The starting design was an 83-residue minibinder, modelled against a DUF695 domain-containing protein from Acinetobacter. All structures and binding outcomes here were computed predictions, not measurements.

Target: MTQNIYEIFQEIIPELKQQDLPDDLDDYYTFSEWMNESIQIWHYIEMKEFYNHDIEDNHFLIEKNVDCHVIDQKISQAVDQLIEQNKGNKYIDLLDETYEIFFNTLQETAEQQQLSLLVVVKENPDWIFIPKQNDEKLTEIAELFNATFDEDGDLTMFVY

Starting design: MTIFEILEEAIEENGIEIPPSIKHMGGIYLLLKAWVETEEEKEQIRRIIAEFEDLLEDDDYDEDDKEEIESAIEALEEVLASN

A model of the two together, with the target as the first chain:
Amino acid sequence: MTQNIYEIFQEIIPELKQQDLPDDLDDYYTFSEWMNESIQIWHYIEMKEFYNHDIEDNHFLIEKNVDCHVIDQKISQAVDQLIEQNKGNKYIDLLDETYEIFFNTLQETAEQQQLSLLVVVKENPDWIFIPKQNDEKLTEIAELFNATFDEDGDLTMFVY
Amino acid sequence: MTIFEILEEAIEENGIEIPPSIKHMGGIYLLLKAWVETEEEKEQIRRIIAEFEDLLEDDDYDEDDKEEIESAIEALEEVLASN
Repeated sequence: MTQNIYEIFQEIIPELKQQDLPDDLDDYYTFSEWMNESIQIWHYIEMKEFYNHDIEDNHFLIEKNVDCHVIDQKISQAVDQLIEQNKGNKYIDLLDETYEIFFNTLQETAEQQQLSLLVVVKENPDWIFIPKQNDEKLTEIAELFNATFDEDGDLTMFVY
Repeated sequence: MTIFEILEEAIEENGIEIPPSIKHMGGIYLLLKAWVETEEEKEQIRRIIAEFEDLLEDDDYDEDDKEEIESAIEALEEVLASN
């Protein structure tokens, strides 16, 4: 092992190379704040306020001049359709399906924009766009993340 | 008790059964948007809103709690607006 999780992200996202590494390289909160220090790339989806997400603030989508309103509309329409398909069901949990709608839409966007999507599973899932990587590199990133931060199974990064 | 737990109790006291897999406000919101069809069911939601509005007058809740209570009211009003 010659490269830590900070260094691998600095390699694929050159904008991060100007940032000083923190003293504690094993703390997830420190890492996620570091990722957002100068550019906005580390996001989460707020489960309490499901429709309130900050897609338009993402550095790569701004850089690529993506119309985030179109993405938001796609998500909202698909969630509305899901709810309509289940109208009158008096005992239903749709959260997993809305999670899938959100991340499937982000993955479609990533494919169109030469980005890769990484997701961290936790109470409010985090999502990250990075410049497009091959599958072997994406697996390497996720495995290094998990080896660094995921001691208890509460912070698992997945390639989407 | 958390604000989510208070909401959970209010919903169940109003006769709405919550699947135990739902752990967050987002799941409650989705359940209720699918659940509500009739004016009587809308009135059940309005009663829950009124209970939460009364909590805002309770001095035992700090600023963060009151923000959560207001967020819950907004979510419940959105359930009514979409139906």

The binder's second helix lay at the centre of the interface, with L30 against a largely hydrophobic patch formed by target I83, L94, L95 and T98. The preceding loop ran along target Y91, I92 and D93, while binder residues 33 to 41 met the target loop at K87, G88 and K90.

## Variant 1: S21T/E41P

Binder S21, in the loop, hydrogen-bonded to target D93, and E41, in helix 3, formed a salt bridge with target K90. The predicted affinity conferred by S21T/E41P trailed that of the starting design by a wide margin. No reliable pose emerged. Proline removed a charge and may have distorted the helix, but the two mutations' effects could not be separated.

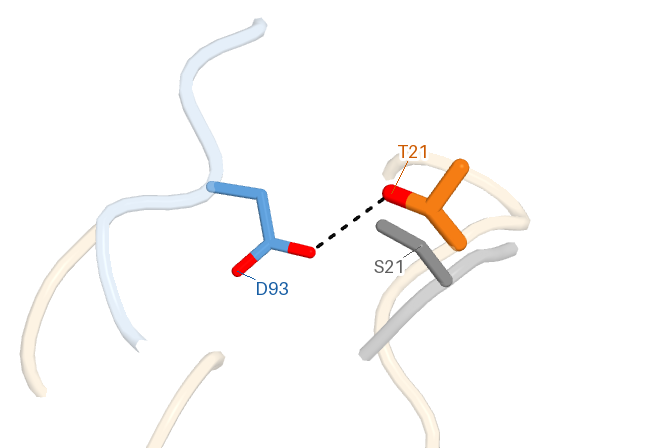
S21T near target D93, with the old side chain gray, the new one orange and target residues blue. Here and below, any dashes link polar atoms that lie close in one sampled model; the text counts only contacts that most of the models share.

## Variant 2: E17N

Binder loop residue E17 rested against target Y91. Following E17N, the design was expected to bind far less tightly than the starting one. N17 still reached Y91, but binder P19 lost contact with target I92, suggesting that the shorter, neutral side chain shifted the loop.

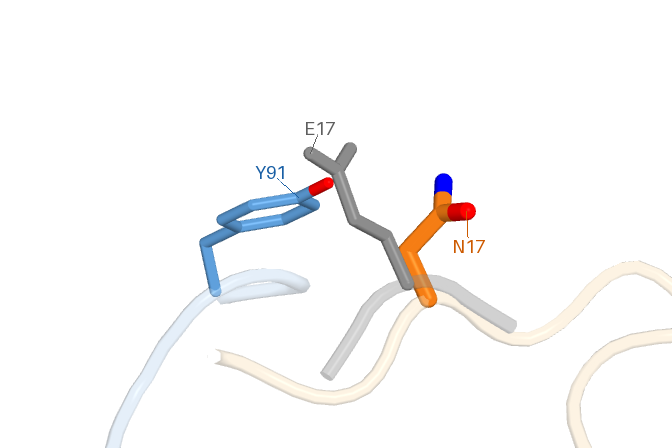
E17N beside target Y91.

## Variant 3: G26R

G26, in binder helix 2, shared a backbone hydrogen bond with target M47. Following G26R, predicted binding was enhanced, and this variant became the current lead. Arginine hydrogen-bonded to the M47 backbone and lay against target M47 and L95. Its long side chain probably covered nonpolar surface that glycine had left open.

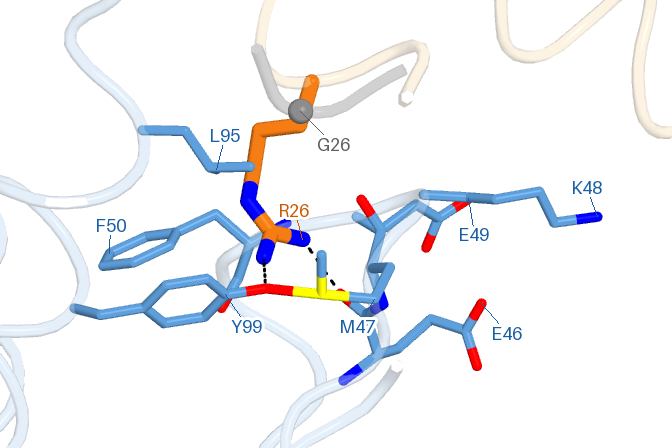
G26R among target residues including M47, F50 and L95.

## Variant 4: L31F/K33R

In binder helix 2, L31 touched target I92, while K33 lay against I83 and hydrogen-bonded through its backbone to K87. Under L31F/K33R, modelled binding was better than in the current lead, and both mutations were carried forward.

R33 kept the lysine's contacts and added a salt bridge to target D80, whereas F31 only grazed K90, Y91 and I92. Binder R26 gained a hydrogen bond to target T98, and binder Y29 and A75 reached target F50. The new charge pair was a plausible contributor, although neither mutation was tested alone.

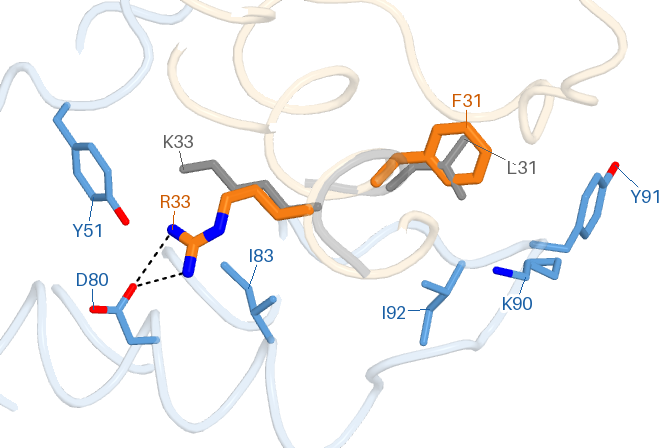
L31F/K33R with target residues including D80, I83 and I92.

## Variant 5: S21Y

An aromatic ring replaced the small binder side chain that hydrogen-bonded to target D93. Following S21Y, the complex was predicted to be much less stable than that of the current lead. Tyrosine touched D93 without making the bond, probably because its hydroxyl sat too far from the binder backbone.

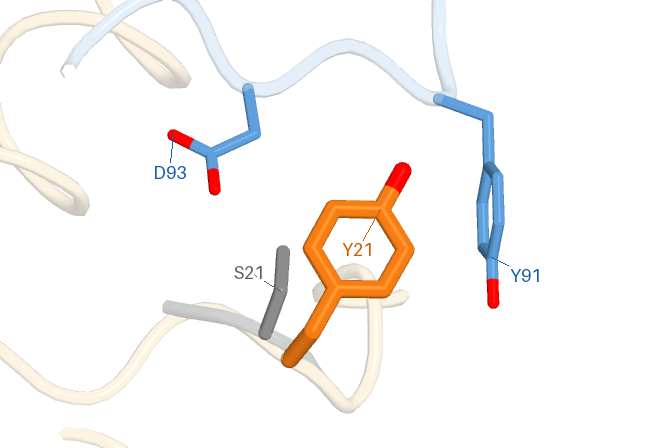
S21Y near target Y91 and D93.

## Variant 6: A34Y

A34, in binder helix 2, touched target N86 and shared a backbone hydrogen bond with G88. The computed result for A34Y was a large loss in affinity against the current lead.

Tyrosine kept the G88 bond, contacted target I83, N89, I92 and L94, and hydrogen-bonded to the I92 and L94 backbones. However, binder E17, R26 and Y29 lost their respective links to target Y91, T98 and F50. Accommodating the ring may have displaced the surrounding interface.

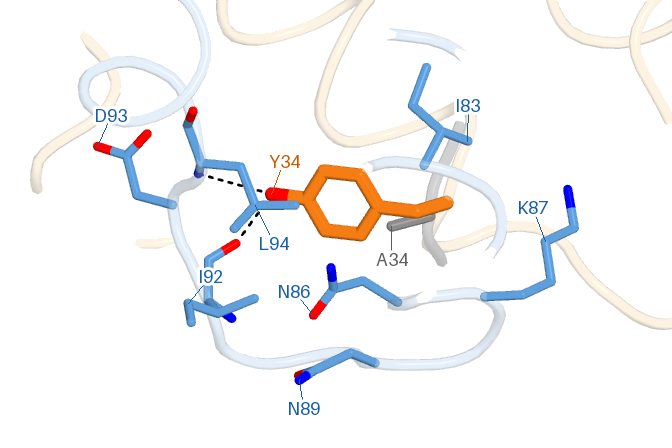
A34Y among target residues including N86, I92 and L94.

## Variant 7: E37A

E37, in the binder loop after helix 2, touched target G88 and formed a salt bridge with K90. The predicted affinity conferred by E37A fell far below that of the current lead. Alanine made no lasting contact, and binder W35 lost its backbone hydrogen bond to K90. The carboxylate probably helped secure this turn against the target.

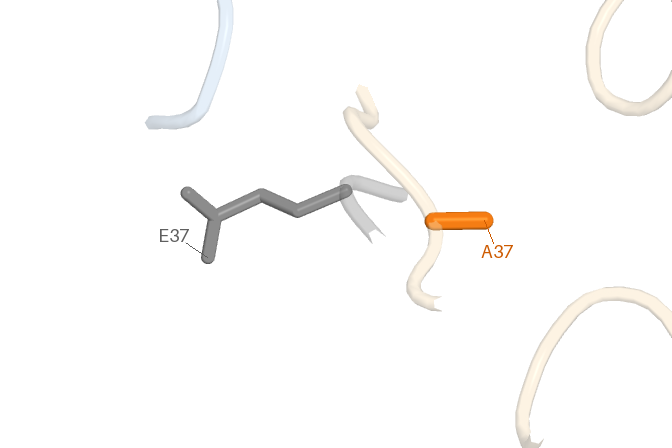
E37A, with the old binder overlaid on the new pose and no target residue close enough to draw.

## Variant 8: Y29I/Q44K

Y29, in binder helix 2, lay against target F50, while Q44, in helix 3, had no consistent target contact. Following Y29I/Q44K, the design was expected to bind more tightly, and it became the current lead.

Neither new side chain engaged the target steadily, and binder A75 left F50. Binder H24, however, gained contacts with target K48 and E49, including a hydrogen bond to E49. The benefit may have been indirect, and the contacts did not identify which mutation supplied it.

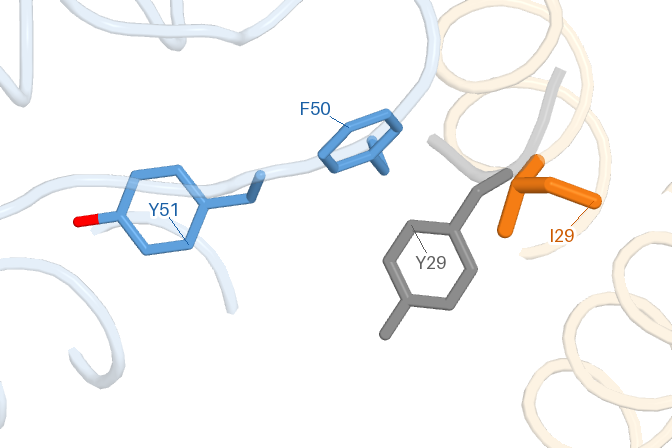
Y29I near target F50 and Y51.

## Variant 9: I22Q

Binder loop residue I22 rested against target D93. Following I22Q, predicted binding was sharply reduced relative to the current lead. Glutamine still touched D93, but binder P19 lost target I92 and binder H24 lost target E49, despite new contacts nearby. Isoleucine may have helped to hold the loop in shape.

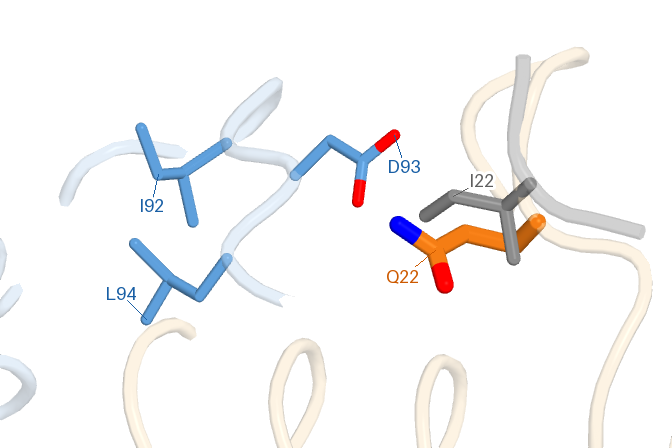
I22Q beside target I92, D93 and L94.

## Variant 10: I22N/W35T

Binder I22 touched target D93, and W35, at the end of helix 2, lay against K90 and hydrogen-bonded to it through the backbone. Under I22N/W35T, modelled binding was far worse than in the current lead. N22 only brushed I92 and D93, T35 touched K90 without the bond, and binder E17 and P19 left target Y91. Either smaller, polar residue could have loosened the fit.

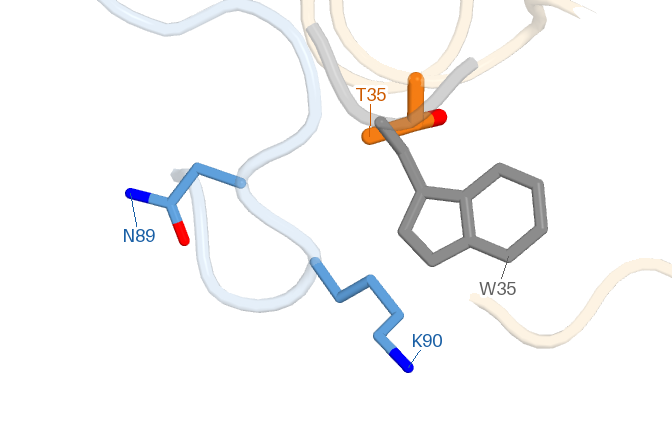
W35T near target N89 and K90.

## Variant 11: I22L/V36L

In the binder loops flanking helix 2, I22 contacted target D93 and the V36 backbone hydrogen-bonded to K87. Following I22L/V36L, the predicted complex was much less stable than that of the current lead. Both leucines preserved those interactions, but binder E17, P19 and H24 lost packing against target Y91, I92 and E49, respectively. Hydrophobicity alone appeared insufficient, and side-chain branching may have mattered at either site.

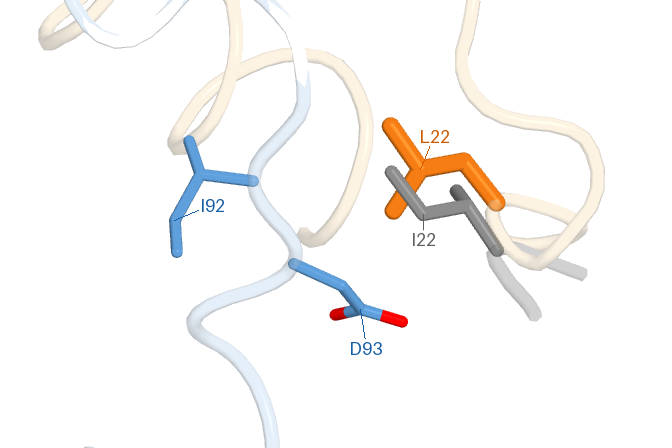
I22L beside target I92 and D93.

## Variant 12: I22V/E41A

This variant shortened binder I22, beside target D93, and removed the E41 carboxylate that paired with target K90. The prediction for I22V/E41A was a large loss in affinity against the current lead. Valine still met D93, whereas A41 had no steady partner. The missing salt bridge was a plausible cause, but the loop preceding helix 2 also lost contacts with target Y91 and I92.

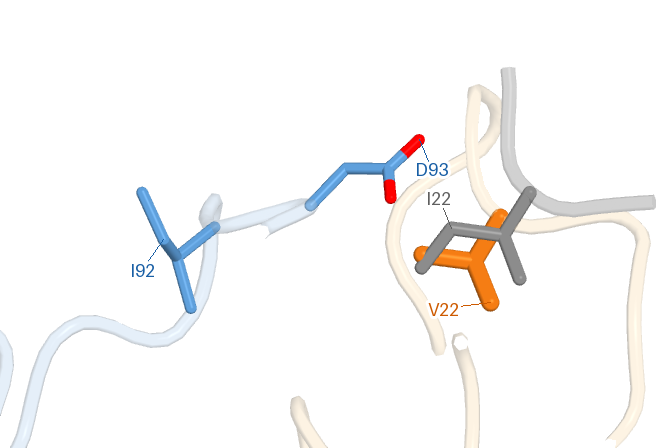
I22V beside target I92 and D93.

## Variant 13: E37W

In the current lead, binder E37 touched target K87 and G88 and paired with K90. The predicted affinity conferred by E37W trailed far behind that of the lead. Tryptophan found no persistent contact. Together with E37A, this suggested that the position needed its negative charge, which neither a small nor a bulky neutral residue could replace.

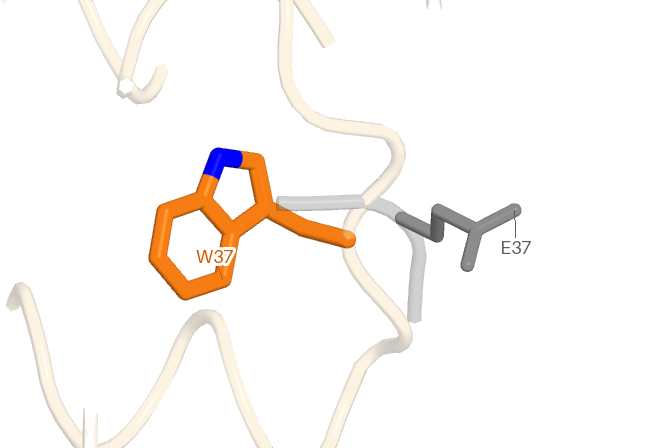
E37W, with the old binder overlaid on the new pose and no target residue near enough to show.

## Variant 14: E17M/E41S

Binder E17 lay against target Y91, and E41 paired with target K90. Following E17M/E41S, the design was expected to bind far less tightly than the current lead. M17 made only glancing contact with K90, S41 had no regular partner, and binder P19 again lost target I92. Removing either glutamate could have contributed.

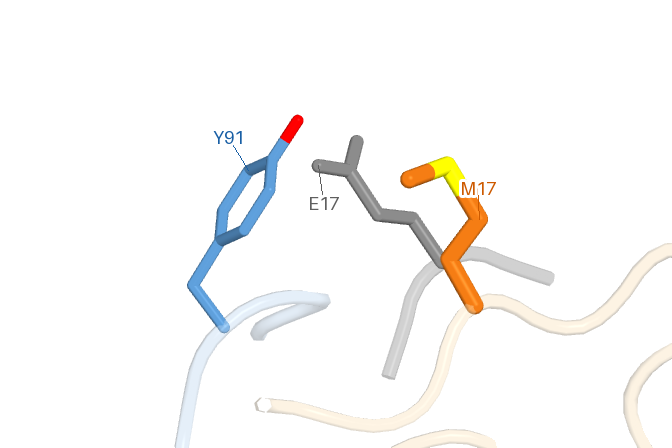
E17M near target Y91.

## Variant 15: R33I/A34R

Binder R33 engaged target D80, I83 and K87, while A34 met N86 and G88. Following R33I/A34R, predicted binding was greatly reduced relative to the current lead. I33 retained only the I83 contact. R34 hydrogen-bonded to the target N89 and I92 backbones but gave up the G88 bond. The lost D80 salt bridge, crowding at position 34, or both may have been responsible.

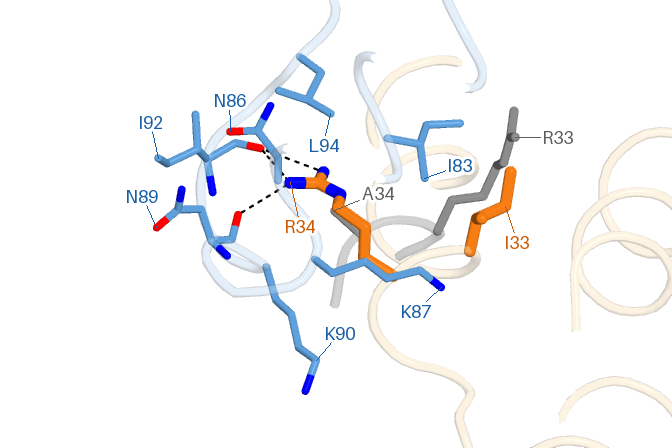
R33I/A34R among target residues including I83, N86, N89 and I92.

## The final design and the target's preferences

The best design was variant 8, which carried G26R/Y29I/L31F/K33R/Q44K. It had a confidently modelled interface and was predicted to bind far better than the starting design.

Final design: MTIFEILEEAIEENGIEIPPSIKHMRGIILFLRAWVETEEEKEKIRRIIAEFEDLLEDDDYDEDDKEEIESAIEALEEVLASN

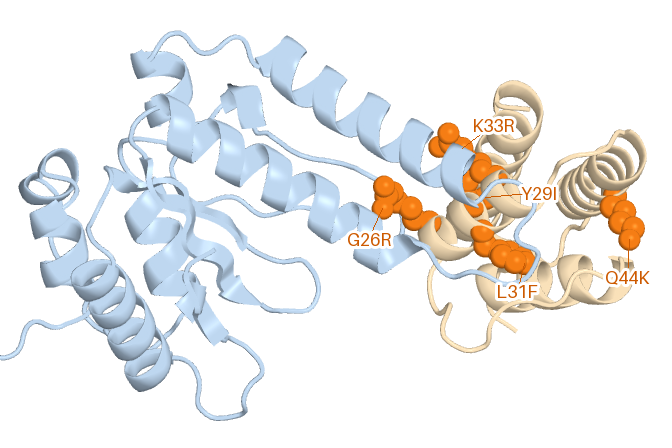
The whole final complex, with the target pale blue, the binder pale orange and the mutated side chains as orange spheres.

The predictions favored a helix with arginines on either side of its hydrophobic contact at L30, a residue that was never varied. R26, the only gain isolated by a single mutation, spread across target M47 to Y51 and L95 and hydrogen-bonded to T98. R33 paired with target D80, although its benefit was seen only together with F31. I29 and K44 likewise helped as a pair, without steady contacts of their own.

Around target K90, the predictions favored acidic side chains at binder position 37 and, less certainly, 41, which was only changed in pairs, as were W35 and V36. Along target Y91 to D93, they favored the original binder loop, with glutamate at 17, a small hydrogen-bonding serine at 21 and isoleucine at 22. The changes they disfavored were neutralizing the partners of K90, substituting these loop residues even conservatively, and replacing A34 with a bulky side chain whose new contacts came at the expense of existing ones.